# Fitting a nanobody to a Flavobacterium lipocalin-like protein

How does a binder grip a surface that mixes exposed backbone, acidic side chains and hydrophobic patches? Polar groups need partners to replace the water they lose, while nonpolar groups need a matching shape. This is the problem a nanobody (VHH) faces on the strands and loops of a lipocalin-like protein from Flavobacterium.

Target: MKKIFLSLLSLSVFLLSCESSDDDITYVKPDYLSGTWEFSKIGTINAQNVLVYEDYQNETGCEADNLVLKNDNTFVSNDFSTEGINCVNASFSGDFILDNRDLIFNYVIENIEYENVLTIVALTNTEITVSGTNDLGEIVFYKLSKQ

Starting nanobody: EVQLQASGGGLVQAGGSLRLSCAASGRTGGIKVMAWFRQAPGKEREFVTAINWGSGIKSYTDSVKGRFTISRDNAKNTVYLEMNSLKPEDTAVYYCATTETLSSRTLTKPSDYDYWGQGTQVTVSS

Predicted structure:
Amino acid sequence: MKKIFLSLLSLSVFLLSCESSDDDITYVKPDYLSGTWEFSKIGTINAQNVLVYEDYQNETGCEADNLVLKNDNTFVSNDFSTEGINCVNASFSGDFILDNRDLIFNYVIENIEYENVLTIVALTNTEITVSGTNDLGEIVFYKLSKQ
Amino acid sequence: EVQLQASGGGLVQAGGSLRLSCAASGRTGGIKVMAWFRQAPGKEREFVTAINWGSGIKSYTDSVKGRFTISRDNAKNTVYLEMNSLKPEDTAVYYCATTETLSSRTLTKPSDYDYWGQGTQVTVSS
């Protein structure tokens, strides 16, 4: 289960829609948010209510899945998988905005417009942690490392 | 089995707004996607919007993007459709639908959905 931006209408994808309307803090998009962010860890809450991280499962012999955030508020999602002996990139692109801690992505797949929201949990100049929910409504965390 | 009750339709002037509701009842624990379709007189039922029940990912047909917003209230097993900047061509019976399977990438066809509500009429006058 590694496709963070796969269609809600096909094999399982992840997200939480969580917004704090009581937050008086204005979040300005930092310059270092732009860049190429490689998926490194996936986190879930275990039966003891503890967040546990595992390595993000990239396809063996392929490039790592990544998210490119650009200064012009566009993005590219690169999702590598194996077809036969070759690696293929299921790339797609769109726009994003940062609203408080929410990264709101808008994109098109097969002429259908999608909106997906990831909440920033932590951000440094080398790592971003975002949260969402999976198709079962369970919270999932992703750590991405800046390249 | 899932039962769906759509409501909130009515007559509104062009440029106006309406909010539709679709409440799910019965064995709702398997719901994967809830969607809105519409059918204008003499036309086939067409996809409008959907929301993945777990992930919250939303999808919209091109003609309503930016004007219509789908949302959910998981505690009430209800989805809402906020329709703004309504046009006469939005006139239709609006149907909510749900599926317990992710049978296709986009789920934009009526055959992708297992359960259907009875529909609610939306009429937009010029």

Every structure and binding effect here is computed, and none has been measured. Numbering runs sequentially along each chain, not by an antibody scheme. Each candidate makes replacements in the nanobody and is compared with the baseline, the best design so far.

## p.Gly29Ser/p.Thr108Ser

Gly29 in CDR1 has no lasting target contact, while Thr108 in CDR3 rests against target Ile112. What happens when both become serine?

Prediction: The candidate is predicted to bind more tightly and becomes the baseline, carrying both replacements forward. Ser29 makes no lasting contact either, and Ser108 still meets Ile112 without the methyl group. The contacts do not explain the gain, and neither replacement can be credited alone.

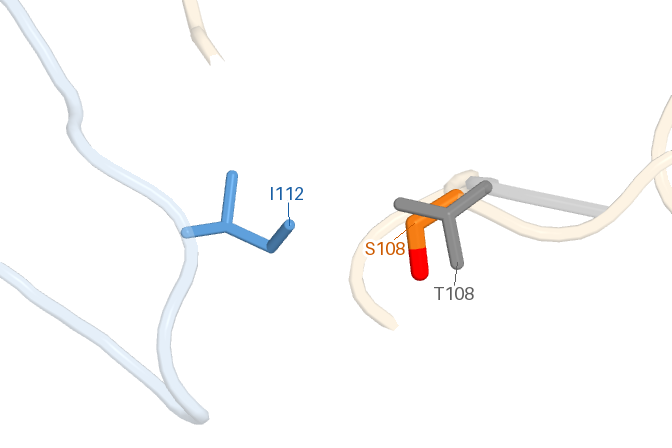
p.Thr108Ser beside target Ile112, with the old side chain gray, the new one orange and target residues blue. Dashes in these pictures mark polar contacts in a single prediction; only those that persist from model to model count as bonds in the text.

## p.Asn52Gln/p.Ile57Lys

In CDR2, Asn52 hydrogen-bonds to target Asp135, and Ile57 lies against target Asn116. How do a longer amide and a positive charge fare here?

Prediction: The pair is computed to be strongly unfavorable, with no reliable binding arrangement. Glutamine may overreach its partner, or lysine may fit poorly where a compact hydrocarbon sat; the effects cannot be separated.

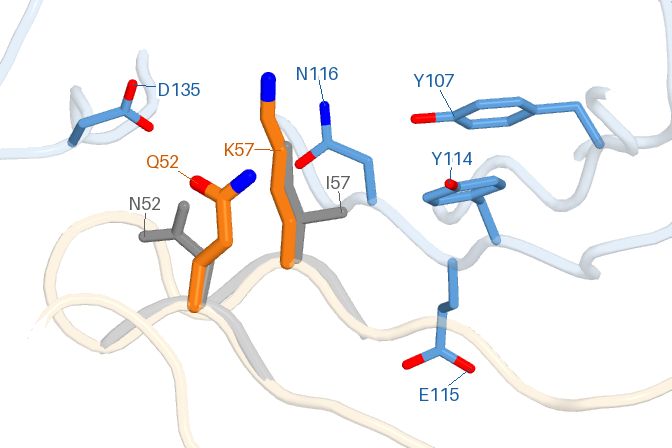
p.Asn52Gln/p.Ile57Lys laid onto the baseline pose, near target Tyr114, Asn116 and Asp135.

## p.Ile57Tyr

What if Ile57, the neighbor of target Asn116, alone becomes an aromatic tyrosine?

Prediction: Much weaker binding is predicted, and the nanobody's placement becomes uncertain. A broad, flat ring may not suit the space that branched isoleucine fills.

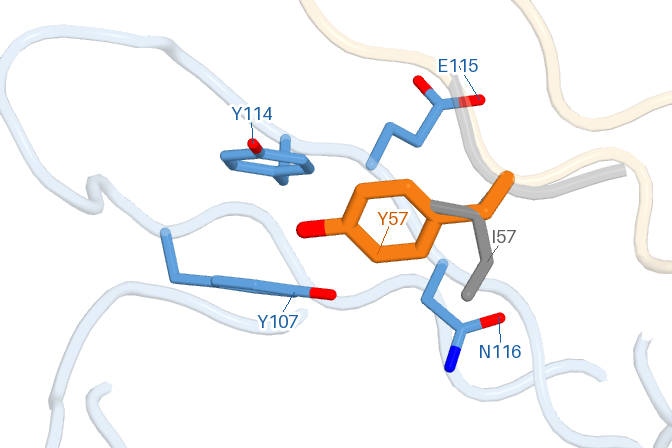
p.Ile57Tyr laid onto the baseline pose, near target Tyr107, Tyr114 and Asn116.

## p.Gly54Tyr/p.Ser59Ala

Gly54 in CDR2 makes a backbone hydrogen bond to target Thr133, and Ser59 touches target Tyr114. What follows from adding a ring at the first and removing a hydroxyl at the second?

Prediction: This candidate is predicted to bind more weakly. Tyr54 lies against target Asp135 and Gly137, and Ala59 still touches Tyr114. Binder Ser55 and Ile57 gain contact with target Ser12, and Ile57 also with target Leu8. However, the bond from position 54 to Thr133 disappears, as do Ser55's backbone bonds to target Thr133 and Asn134. The added packing probably fails to repay those losses, though neither replacement is isolated.

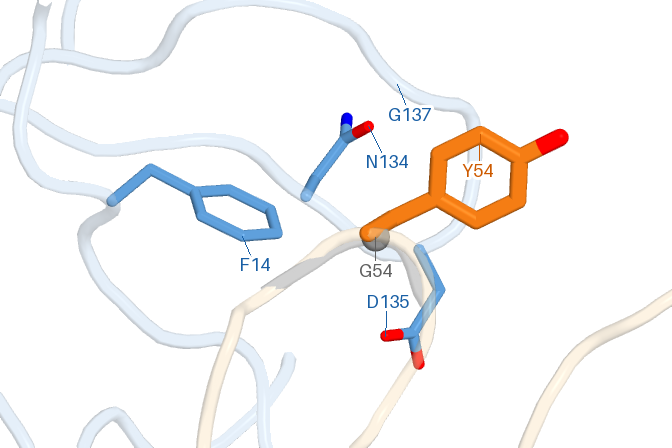
p.Gly54Tyr near target Asn134, Asp135 and Gly137, with the old binder laid onto the new pose.

## p.Gly54Glu

How does glutamate alone do in place of Gly54, the backbone partner of target Thr133?

Prediction: The replacement is computed to be highly unfavorable and yields no dependable complex. Repulsion from target Asp135 could contribute, as could losing glycine's backbone freedom.

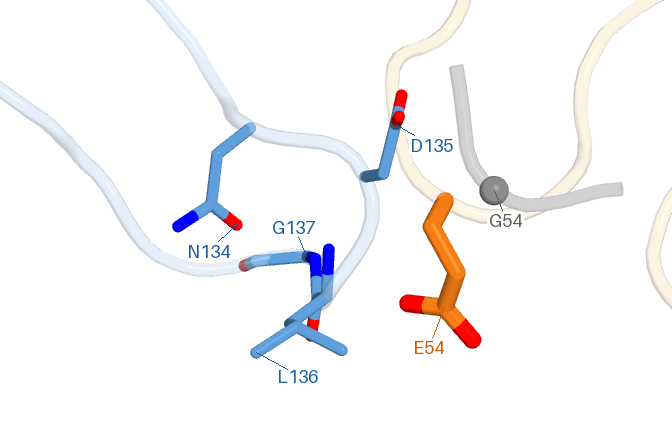
p.Gly54Glu near target Asn134, Asp135, Leu136 and Gly137.

## p.Gly56Asp

Gly56 in CDR2 only grazes target Glu115. What does an aspartate do there?

Prediction: The candidate is predicted to bind more weakly. It adopts a different pose, with Asp56 against target Pro30 and hydrogen-bonded to target Tyr32. Like charges near Glu115, or a less flexible loop, may disfavor the original arrangement.

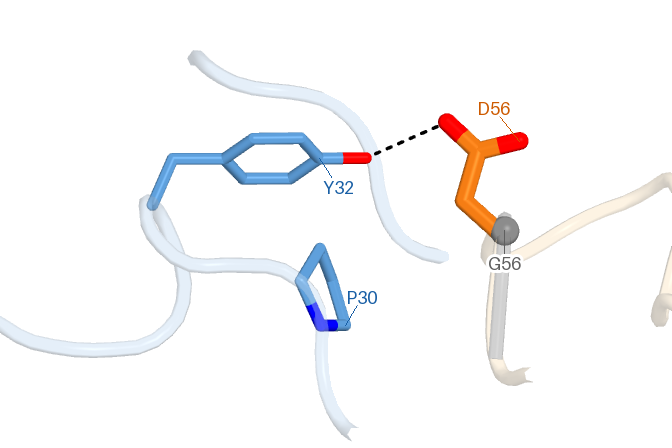
p.Gly56Asp near target Pro30 and Tyr32, with the old binder laid onto the new pose.

## p.Gly54Asn

Asparagine is neutral and can adopt some backbone shapes typical of glycine. Can it stand in for Gly54 opposite target Thr133?

Prediction: It is predicted to bind far more weakly, with no well-defined placement. Charge alone therefore cannot explain this position's sensitivity; the loop may need glycine's shape or close approach.

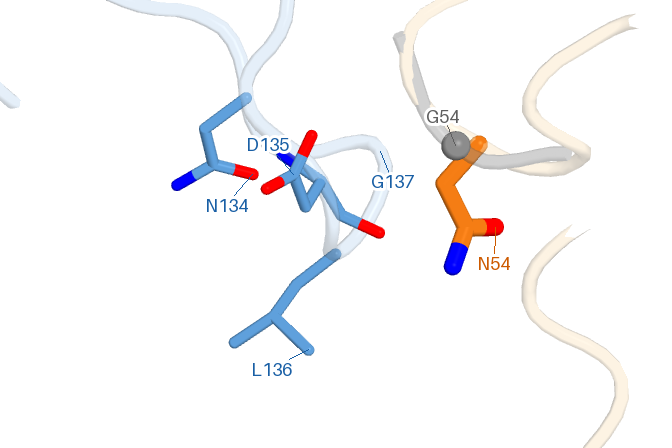
p.Gly54Asn laid onto the baseline pose, near target Asn134, Asp135 and Gly137.

## p.Lys58Arg/p.Ser59Arg

Lys58 in CDR2 pairs backbone to backbone with target Glu115, and Ser59 sits against target Tyr114. How do two arginines fare on this acidic stretch?

Prediction: Together they are computed to be very unfavorable, and no convincing pose emerges. Their bulk may disturb the backbone pairing despite the complementary charge, but either could be responsible.

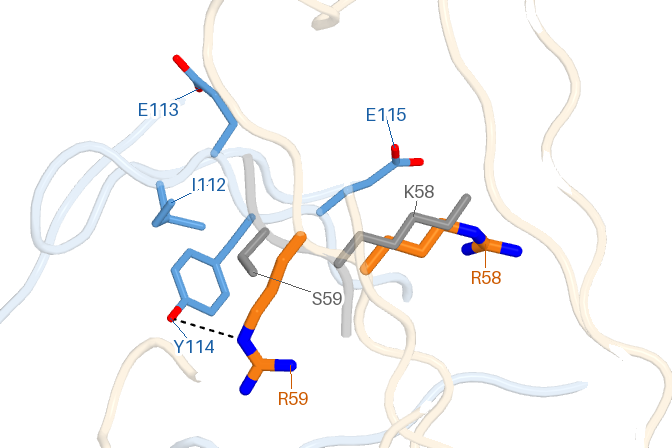
p.Lys58Arg/p.Ser59Arg beside target Ile112, Glu113, Tyr114 and Glu115.

## p.Thr106Ile

Thr106 in CDR3 contacts target Glu110 and Ile112. What is the effect of exchanging its hydroxyl for an ethyl group?

Prediction: Binding is predicted to be much weaker, and the docking is unresolved. Isoleucine might suit Ile112, but its extra bulk and lack of polarity may be costly beside Glu110.

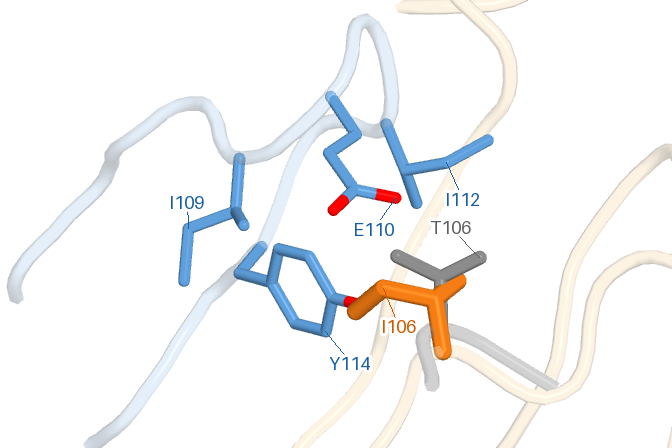
p.Thr106Ile laid onto the baseline pose, near target Ile109, Glu110 and Ile112.

## p.Lys32Gln/p.Gly54Trp

Lys32 in CDR1 brushes target Leu136, while Gly54 bonds to target Thr133. What results from removing the charge at one and placing tryptophan at the other?

Prediction: The combination is computed to be strongly unfavorable, leaving no trustworthy pose. Tryptophan is a plausible cause, given the other position 54 results, although Gln32 may contribute.

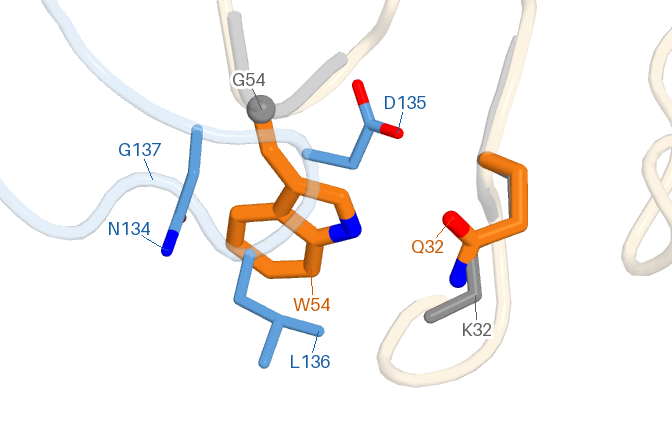
p.Lys32Gln/p.Gly54Trp laid onto the baseline pose, near target Asp135, Leu136 and Gly137.

## p.Lys58Val

Valine favors strand conformations. How does it serve in place of Lys58, which pairs with the backbone of target Glu115?

Prediction: The candidate is predicted to bind far more weakly, and its position on the target is uncertain. Lysine's side chain probably matters too: it forms a salt bridge with Glu115 in the starting design, which valine cannot do.

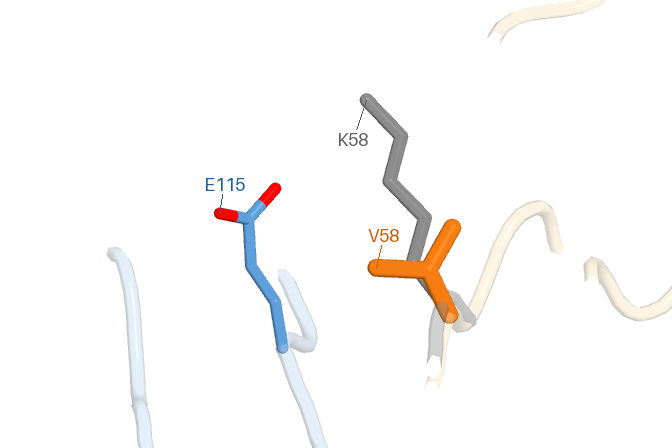
p.Lys58Val laid onto the baseline pose, beside target Glu115.

## p.Gly54Ala/p.Leu102Asn

Gly54 bonds to target Thr133, and Leu102 in CDR3 leans on target Asp135. What do an added methyl group and a polar amide achieve?

Prediction: A large unfavorable effect is computed, with no credible docking. Even a methyl may disturb the loop at position 54, but losing leucine's packing could also account for the result.

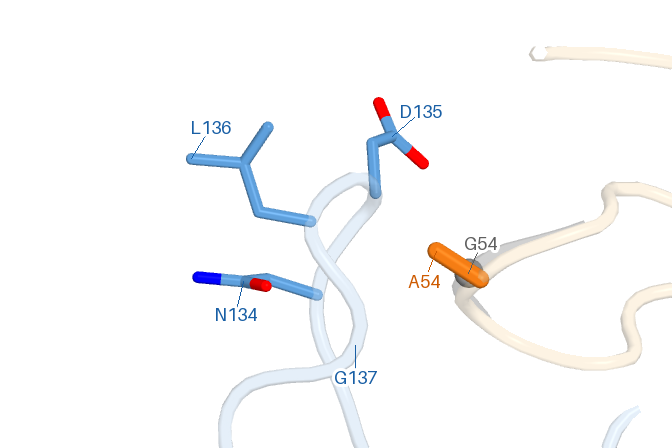
p.Gly54Ala laid onto the baseline pose, near target Asn134, Asp135 and Gly137.

## p.Ile57Leu

Leucine has the same atoms as isoleucine but branches farther from the backbone. How does it compare with Ile57 against target Asn116?

Prediction: Much weaker binding is predicted, without a settled pose. Since tyrosine and the lysine-containing pair also fare poorly, this position seems to need isoleucine's particular branching, beyond hydrophobicity alone.

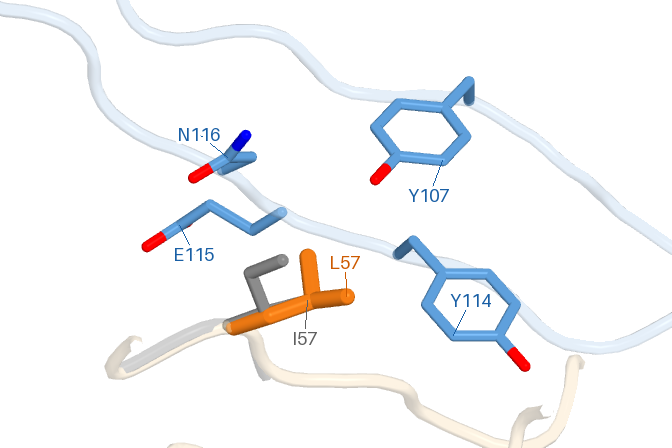
p.Ile57Leu laid onto the baseline pose, near target Tyr107, Tyr114 and Asn116.

## p.Val33Ala

Val33 in CDR1 has no persistent contact with the target. What does trimming it to alanine do?

Prediction: The replacement is computed to be favorable and joins both earlier serines in the new baseline. Ala33 has no persistent target contact either, so direct contacts offer no explanation. A smaller side chain might let neighboring loops settle differently.

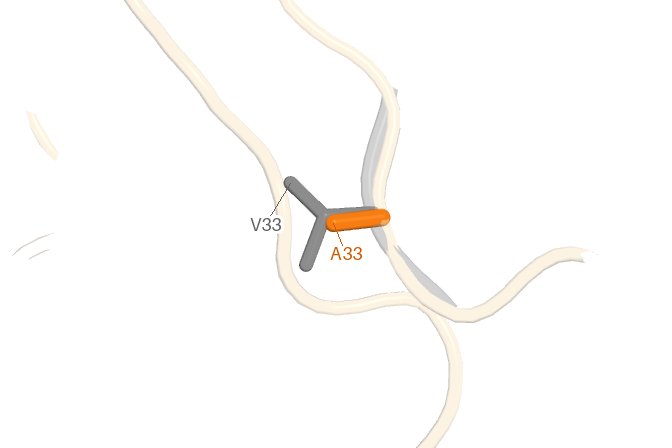
p.Val33Ala with the old binder laid onto the new pose and no target residue close enough to draw.

## p.Ser55Ala

Ser55 in CDR2 now pairs with the backbones of target Ser10 and Asn134 and makes a further backbone hydrogen bond to target Thr133. What happens without its hydroxyl?

Prediction: The candidate is predicted to bind much more weakly, so serine stays. Ala55 keeps the bond to Asn134 but loses the other two. The hydroxyl may support this network, directly or by holding the loop's shape.

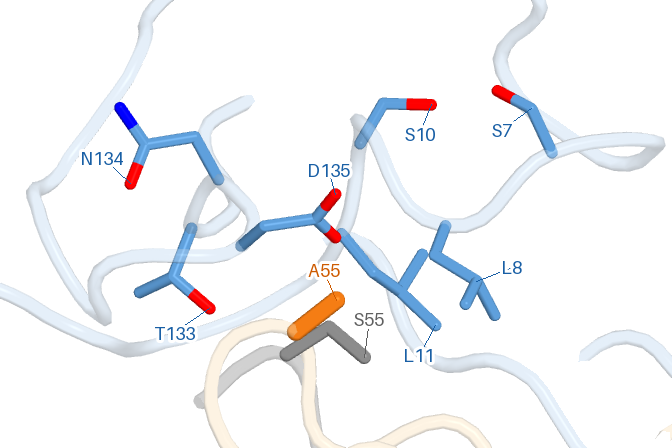
p.Ser55Ala near target Ser10, Thr133, Asn134 and Asp135.

## The resulting design

The best design carries p.Gly29Ser/p.Val33Ala/p.Thr108Ser. It is predicted to bind much more tightly than the start, and its modelled interface is moderately confident.

Final nanobody: EVQLQASGGGLVQAGGSLRLSCAASGRTSGIKAMAWFRQAPGKEREFVTAINWGSGIKSYTDSVKGRFTISRDNAKNTVYLEMNSLKPEDTAVYYCATTETLSSRTLSKPSDYDYWGQGTQVTVSS

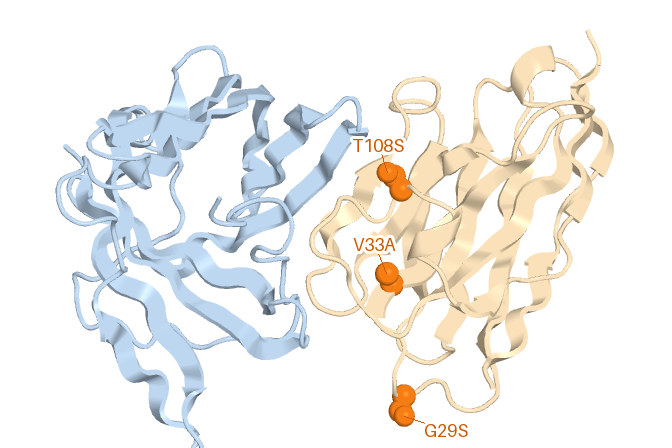
The whole final complex, with the target pale blue, the binder pale orange and side chains that differ from the start as orange spheres.

## What this target asks of a binder

The predictions favor preserving CDR2 and its hydrogen bonds. Binder Asn52 supplies a short amide to target Asp135, while Gly54 and Ser55 fit against target Thr133 and Asn134, with Ser55 also reaching target Ser10. Binder Lys58 and framework Tyr60 pair with the backbones of target Glu115 and Glu113, and Lys58 adds a salt bridge to Glu115.

Packing surrounds these bonds. Binder Ile57 fits target Leu6, Ser7, Leu8 and Asn116, and small Ser59 meets target Tyr114. Binder Phe47 and Ser108 contact target Ile112, Lys65 touches target Glu113, and Leu102 rests on target Asp135. Of these, only position 57 is varied alone, and isoleucine is preferred.

The predictions disfavor every side chain tried at binder position 54, alanine at 55, aspartate at 56, leucine or tyrosine at 57, valine at 58, paired arginines at 58 and 59, and isoleucine at 106. They favor keeping the hydrogen-bonded core intact and making modest changes around it: alanine at 33, and serines at 29 and 108 taken together.